Reading mutations in a minibinder for a bacterial SCP2 domain-containing protein

The target is a bacterial SCP2 domain-containing protein: MTYEEFFSKVKETFMDADVSNITEHLAYQFNITGEAEGIFYVEVKEGKLYVEPYDYHDRDAMFTCSAENLIKIAQGKLDPILAVTLKKLKVDGNIDKALKLKSLIGGKKK

The starting minibinder is: HKLGKREARRRVMRVERKLMKTAKKLNVIRQGGMESPAAKRKLRPIRRALLRILKAARRVHKQVRPGSPSEREIRLVIGLTRMSLEMIN

The predicted pose of the binder on its target:
């Protein structure tokens, strides 16, 4: 799977989220390791969601994992809490804001 | 005053290990569906374990230096434990 194929799937997943009721500015950097190596950011600003394949210098939090593990998390096959404790998902930056990402995805993610 | 760097790391790792073991059990139940009466009975001891983990993690948090790597790690453990409790309520 190429980075472009991976990113298209991830963007589609995030863009299903309804963020219109979120008034806080939230910015998350994702660093993807391994075969589909690359970066992207997820931003909520003024009730709008942005998912772009670029760096975000002033991010609130940063997540690092393989493309495979992120897909497993999105599919509900790997629990994100277990992923963090197994060191398959690294979380850096503002912990409180990182945890708010759960509200963007809904039921099966952190 | 506060725990030394090595001891703080050891205490954080102990609480992390307990959370990992509990999260494995929760993951198995979650994949089988969490709404059945049988799943809800299996979740009770998991909820109790998570509450104990949260209490222990908050104790370690008070013992580590503010701004240290161990404080960041234990705050992550606290947050993940709270998320797990929310998931099963």
């Amino acid at each position: 799977m190429t980075y472009e194929e991976f990113f298209s799937k991830v963007k589609e997943t995030f863009m299903d989220a309804d963020v219109s009721n979120i008034t806080e500015h939230l910015a998350y950097q994702f660093n993807i390791t391994g075969e589909a190596e690359g970066i992207f950011y997820v931003e909520v600003k003024e009730g709008k969601l942005y998912v772009e394949p670029y760096d975000y210098h002033d991010r609130d939090a940063m997540f690092t994992c393989s493309a495979e593990n992120l897909i497993k998390i999105a599919q509900g096959k790997l629990d994100p809490i277990l992923a963090v404790t197994l060191k398959k998902l690294k979380v850096d930056g503002n912990i409180d804001k990182a945890l708010k990402l759960k509200s963007l995805i809904g039921g099966k993610k952190k | 005053h506060k725990l030394g760097k090595r001891e703080a790391r050891r205490r954080v790792m102990r609480v992390e290990r307990k959370l990992m073991k509990t999260a494995k059990k929760l993951n198995v139940i979650r994949q089988g569906g969490m709404e059945s009466p049988a799943a809800k009975r299996k979740l009770r001891p998991i909820r109790r374990a998570l509450l104990r983990i949260l209490k222990a993690a908050r104790r370690v948090h008070k013992q580590v230096r503010p701004g240290s790597p161990s404080e960041r790690e234990i705050r992550l453990v606290i947050g993940l434990t709270r998320m797990s409790l929310e998931m099963i309520n």

Every structure here is predicted, and every change in binding is a computer model's judgement of those structures, not a measurement.

Binder Leu76, on helix 3, rests against the target's Val84 and Ile95. Does L76M favour binding or disfavour it? The prediction disfavours it. Methionine keeps target Ile95 but trades Val84 for Val91, and its flexible chain may fit this hydrophobic patch less snugly than branched leucine. The starting design remains the running best.

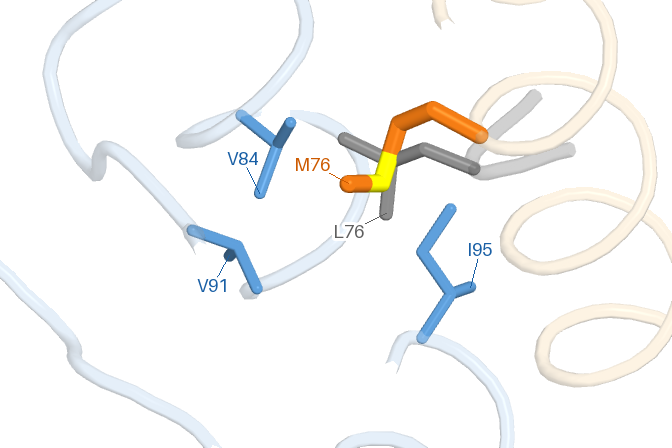
L76M, with the old side chain in gray, the new one in orange, and target Val84, Val91 and Ile95 in blue. Here and below, any dashes link polar atoms that lie close in one sampled model; some don't hold up in repeat predictions, and the text doesn't count them.

Binder Lys24, on helix 1, only grazes target Leu82 and Leu86. If the K24L variant were built, would it beat the running best? Probably not; it is predicted to fall short. Leucine settles against target Leu82, and binder Glu16 gains contact with target Thr85. These contacts do not explain the loss, but Lys24 stays.

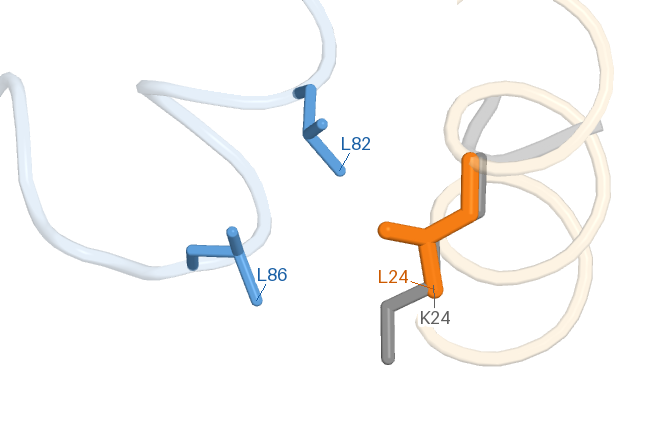
K24L beside target Leu82 and Leu86.

Binder Arg30, on helix 1, lies against target Asp79 and forms a salt bridge with it. Does R30H improve, impair or maintain binding? It likely improves it greatly. Histidine still touches Asp79, without the bridge. Elsewhere, binder Arg72 gains a hydrogen bond to the backbone of target Gly93, and binder Leu76 leaves target Val84. A compact ring may let the binder seat better than long arginine does. R30H joins the running best.

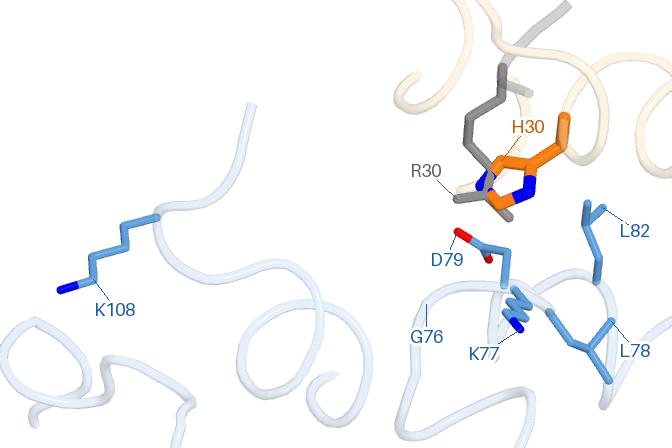
R30H near target Lys77, Leu78, Asp79 and Leu82.

On binder helix 3, Leu76 now touches target Ile95, while Leu80 meets target Ile81, Val84 and Thr85. Would L76F with L80A compromise the binder's hold? Yes, severely, the model predicts. Phe76 turns to target Val84 and Lys87, and Ala80 reaches only Thr85. Binder Asn27 shifts toward target Lys77 and Leu78, and the bond to target Gly93 disappears. Lost hydrophobic cover is a plausible cause, though neither mutation can be blamed alone. Both leucines stay.

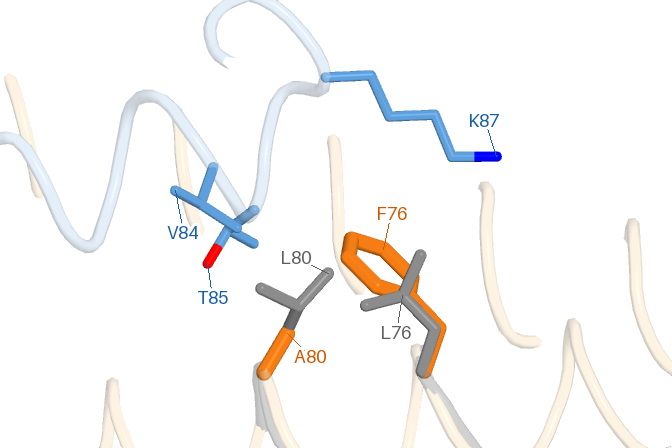
L76F and L80A with target Val84, Thr85 and Lys87, the old binder laid onto the new pose.

Binder Arg75, on helix 3, makes only glancing contact with target Asp96 in the running best. In which direction does R75A push predicted binding? Downward. Alanine finds no lasting partner, and binder Arg72 loses its bond to target Gly93. Arginine may attract the acidic Asp96 even without close contact, and it is retained.

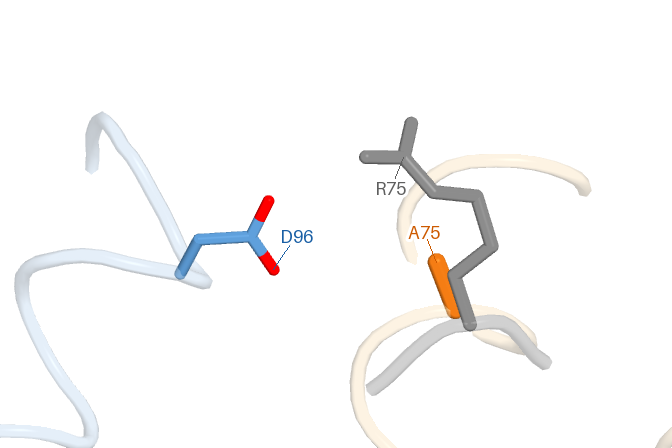
R75A opposite target Asp96.

Binder Leu19, on helix 1, leans on target Thr85, and binder Met83, on helix 3, lies among target Ile81, Leu99 and Lys102. Does L19N with M83W favour binding or disfavour it? The model disfavours the pair, so it is dropped. Both new residues keep the old partners, but the bond to target Gly93 is lost. Polar asparagine may be costly to bury, or tryptophan too bulky; this variant cannot separate the two.

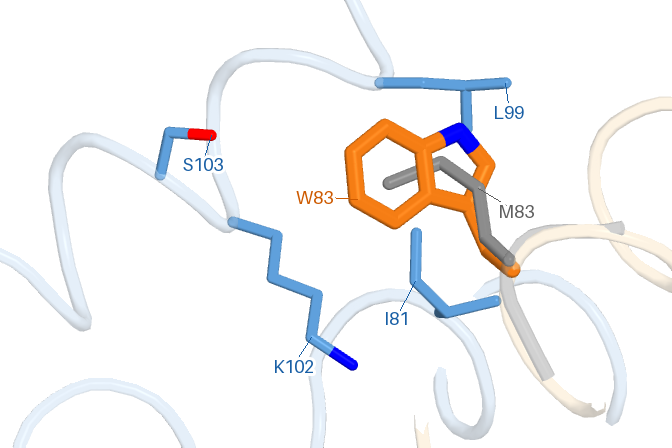
M83W among target Ile81, Leu99, Lys102 and Ser103.

Binder Leu19 therefore still rests on target Thr85. Would an L19Y variant outdo the running best? Probably not; it is predicted to fall far short, and leucine stays. The model cannot place this binder reliably, so there are no new contacts to trust. Tyrosine's large ring may simply lack room.

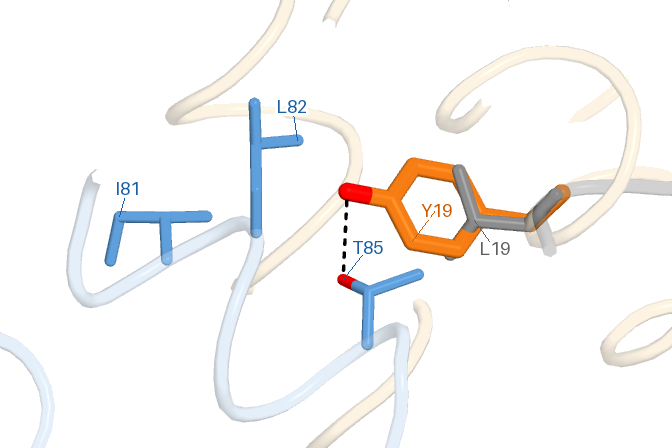
L19Y near target Ile81, Leu82 and Thr85.

Binder Glu16, on helix 1, forms a salt bridge with target Lys87. Would you expect E16R to improve, impair or maintain binding? It likely maintains it. Arginine loses the bridge but hydrogen-bonds to the backbone of target Val84 and Thr85 and lies along Thr85 and Lys87. Those contacts may offset the charge reversal. With no clear gain, the running best keeps Glu16.

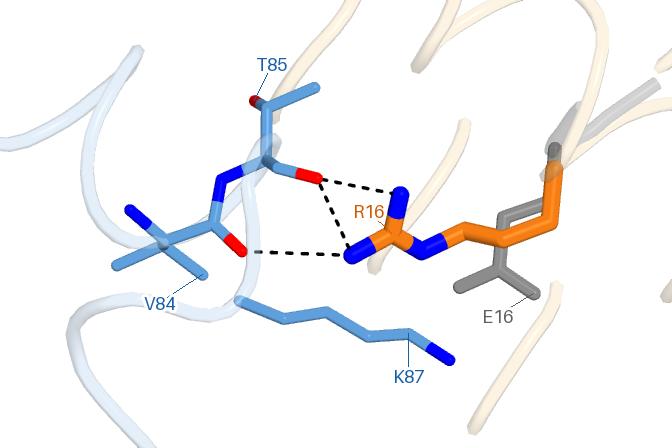
E16R beside target Val84, Thr85 and Lys87.

Binder Ala23, on helix 1, sits against target Thr85 and Leu86. Would A23G loosen the binder's hold? Unlikely; the hold is predicted to tighten. Glycine only brushes target Leu82, Thr85 and Leu86, but binder Met20 now reaches Leu86, and binder His30 moves from target Asp79 to Leu82. Although binder Leu80 leaves Thr85, removing a methyl group may let helix 1 settle closer. A23G is carried forward.

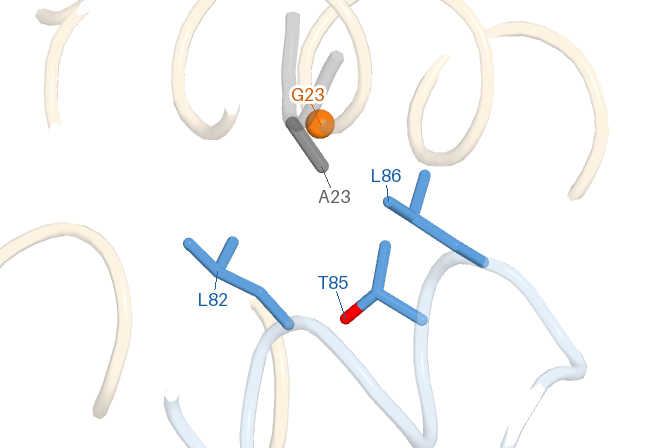
A23G facing target Leu82, Thr85 and Leu86.

Binder Glu16 pairs with target Lys87, and binder Leu76 touches target Ile95. Which way does E16W with L76M push computed binding? Steeply downward, so neither is kept. Trp16 replaces the salt bridge with packing against Lys87 and a hydrogen bond to the backbone of target Thr85. Met76 keeps Ile95, but binder Arg72 loses both target Gly93 and Ile95. L76M was unfavourable alone and probably contributes, while tryptophan's share is uncertain.

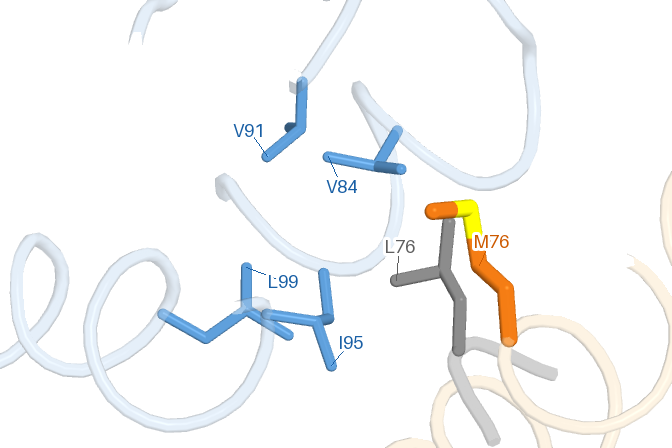
L76M among target Val84, Val91, Ile95 and Leu99.

Binder Met20, on helix 1, lies across target Leu86 and Lys87. Does M20R favour binding or disfavour it? Neither, the prediction suggests. Arginine keeps the same partners, probably because its hydrocarbon stem can stand in for methionine while its charged tip stays in water. The running best is unchanged.

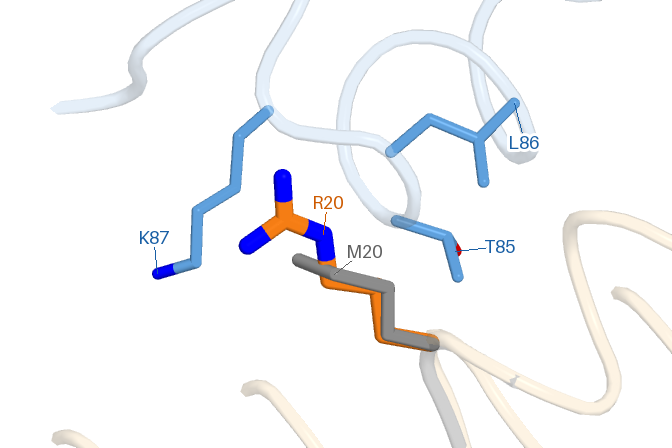
M20R beside target Thr85, Leu86 and Lys87.

Binder Glu16 bridges to target Lys87, while binder Arg72, on helix 3, bonds to the backbone of target Gly93 and touches Ile95. If a variant with E16D and R72H were built, would it beat the running best? Most likely, yes, by the model's estimate. Asp16 preserves the salt bridge, and His72 preserves the hydrogen bond and the packing. Shorter side chains may give up less freedom to make the same contacts, though neither mutation earns the credit alone. Both are carried forward.

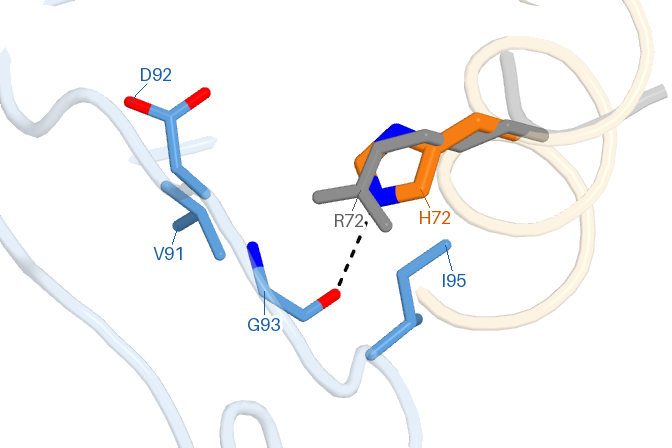
R72H near target Val91, Asp92, Gly93 and Ile95.

On binder helix 3, Met83 contacts target Ile81, Leu99 and Lys102, and Met87 contacts target Asp79 and Leu82. Does M83R with M87V improve, impair or maintain binding? It likely impairs it badly. Arg83 keeps Ile81 and Leu99 and bonds to the latter's backbone, but leaves Lys102. Val87 scarcely reaches the target, and binder Leu80 loses Ile81. Repulsion from Lys102, valine's short reach, or both may be responsible. The methionines stay.

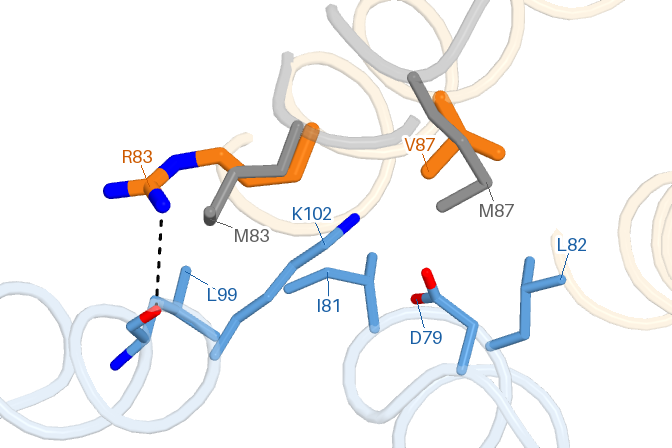
M83R and M87V with target Asp79, Ile81, Leu82, Leu99 and Lys102.

Binder Met83 thus still meets target Ile81, Leu99 and Lys102. Would M83E compromise the hold? Unlikely; the modelled hold stays about the same. Glutamate touches Ile81 and forms a salt bridge with Lys102, but gives up Leu99, and binder Leu80 again loses Ile81. The charge pair may roughly repay the lost packing. The running best keeps methionine.

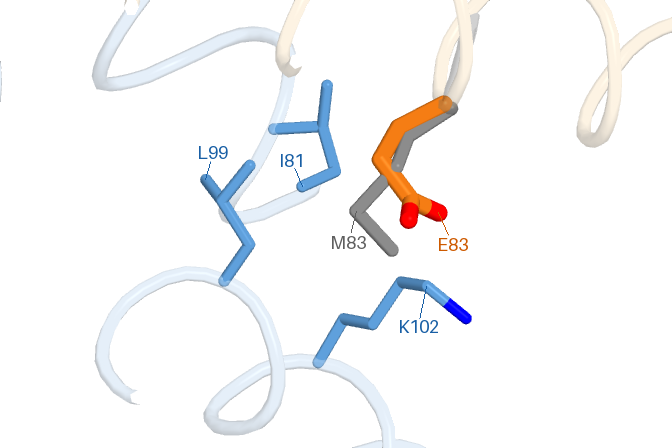
M83E among target Ile81, Leu99 and Lys102.

Binder Gly23 lightly skims target Leu82, Thr85 and Leu86. In which direction does G23L push predicted binding? Far downward, and glycine stays. No dependable bound arrangement emerges. Since glycine outperforms alanine and leucine fares so poorly, this part of helix 1 probably passes too close to the target to accept bulk.

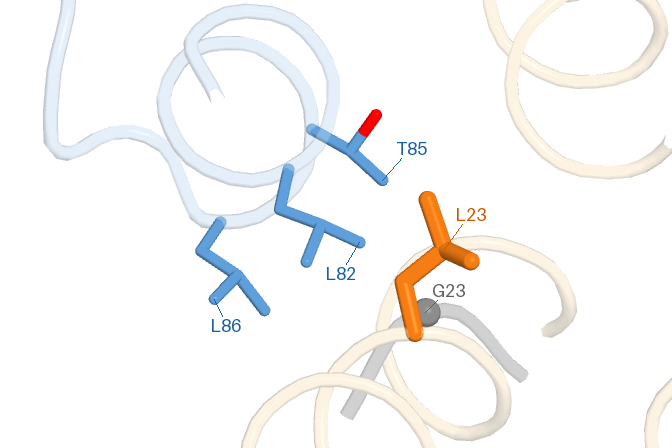
G23L facing target Leu82, Thr85 and Leu86.

In the running best, binder Arg75 forms a salt bridge with target Asp96, and binder Leu76 nestles against target Val84 and Ile95. Does R75A with L76A favour binding or disfavour it? The prediction disfavours it, so both are dropped. Neither alanine keeps a steady contact, binder His72 loses target Gly93 and Ile95, and binder Leu80 trades target Ile81 for Ile95. Trimming both side chains probably leaves this stretch of helix 3 poorly anchored.

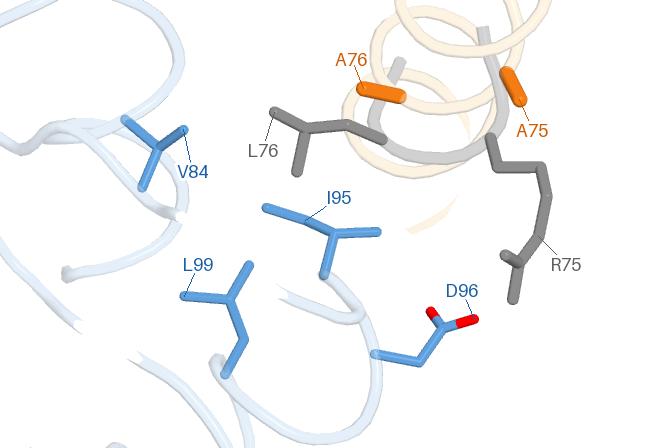
R75A and L76A opposite target Val84, Ile95, Asp96 and Leu99.

The best design overall carries E16D, A23G, R30H and R72H, and is predicted to bind far better than the start, with a confidently modelled interface. Its sequence is: HKLGKREARRRVMRVDRKLMKTGKKLNVIHQGGMESPAAKRKLRPIRRALLRILKAARRVHKQVRPGSPSEHEIRLVIGLTRMSLEMIN

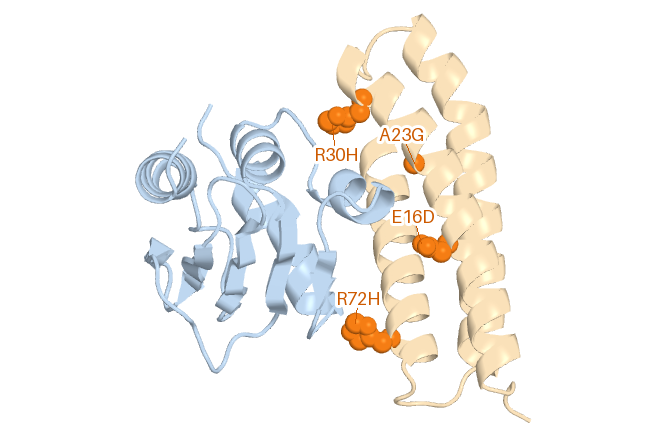
The whole final complex, with the target in pale blue, the binder in pale orange and the side chains that differ from the start as orange spheres.

The predictions favour a binder that covers the target's helical patch from Ile81 to Leu86 without crowding it. On binder helix 1, that means leucine at 19, glycine at 23 and histidine at 30. On binder helix 3, they favour leucines at 76 and 80, which together cover target Ile81, Val84 and Ile95, with methionines retained at 83 and 87. Binder positions 80 and 87 are changed only in pairs, so their preferences are less certain.

Around that core, the predictions favour binder Arg75 facing target Asp96, and the combination of binder Asp16 and His72 facing target Lys87 and the Gly93 backbone. They tolerate arginine at binder position 16 or 20, and glutamate at 83. They argue against bulk at binder positions 19 and 23, leucine at 24, trimming Arg75, replacing Leu76, and combining arginine at 83 with valine at 87.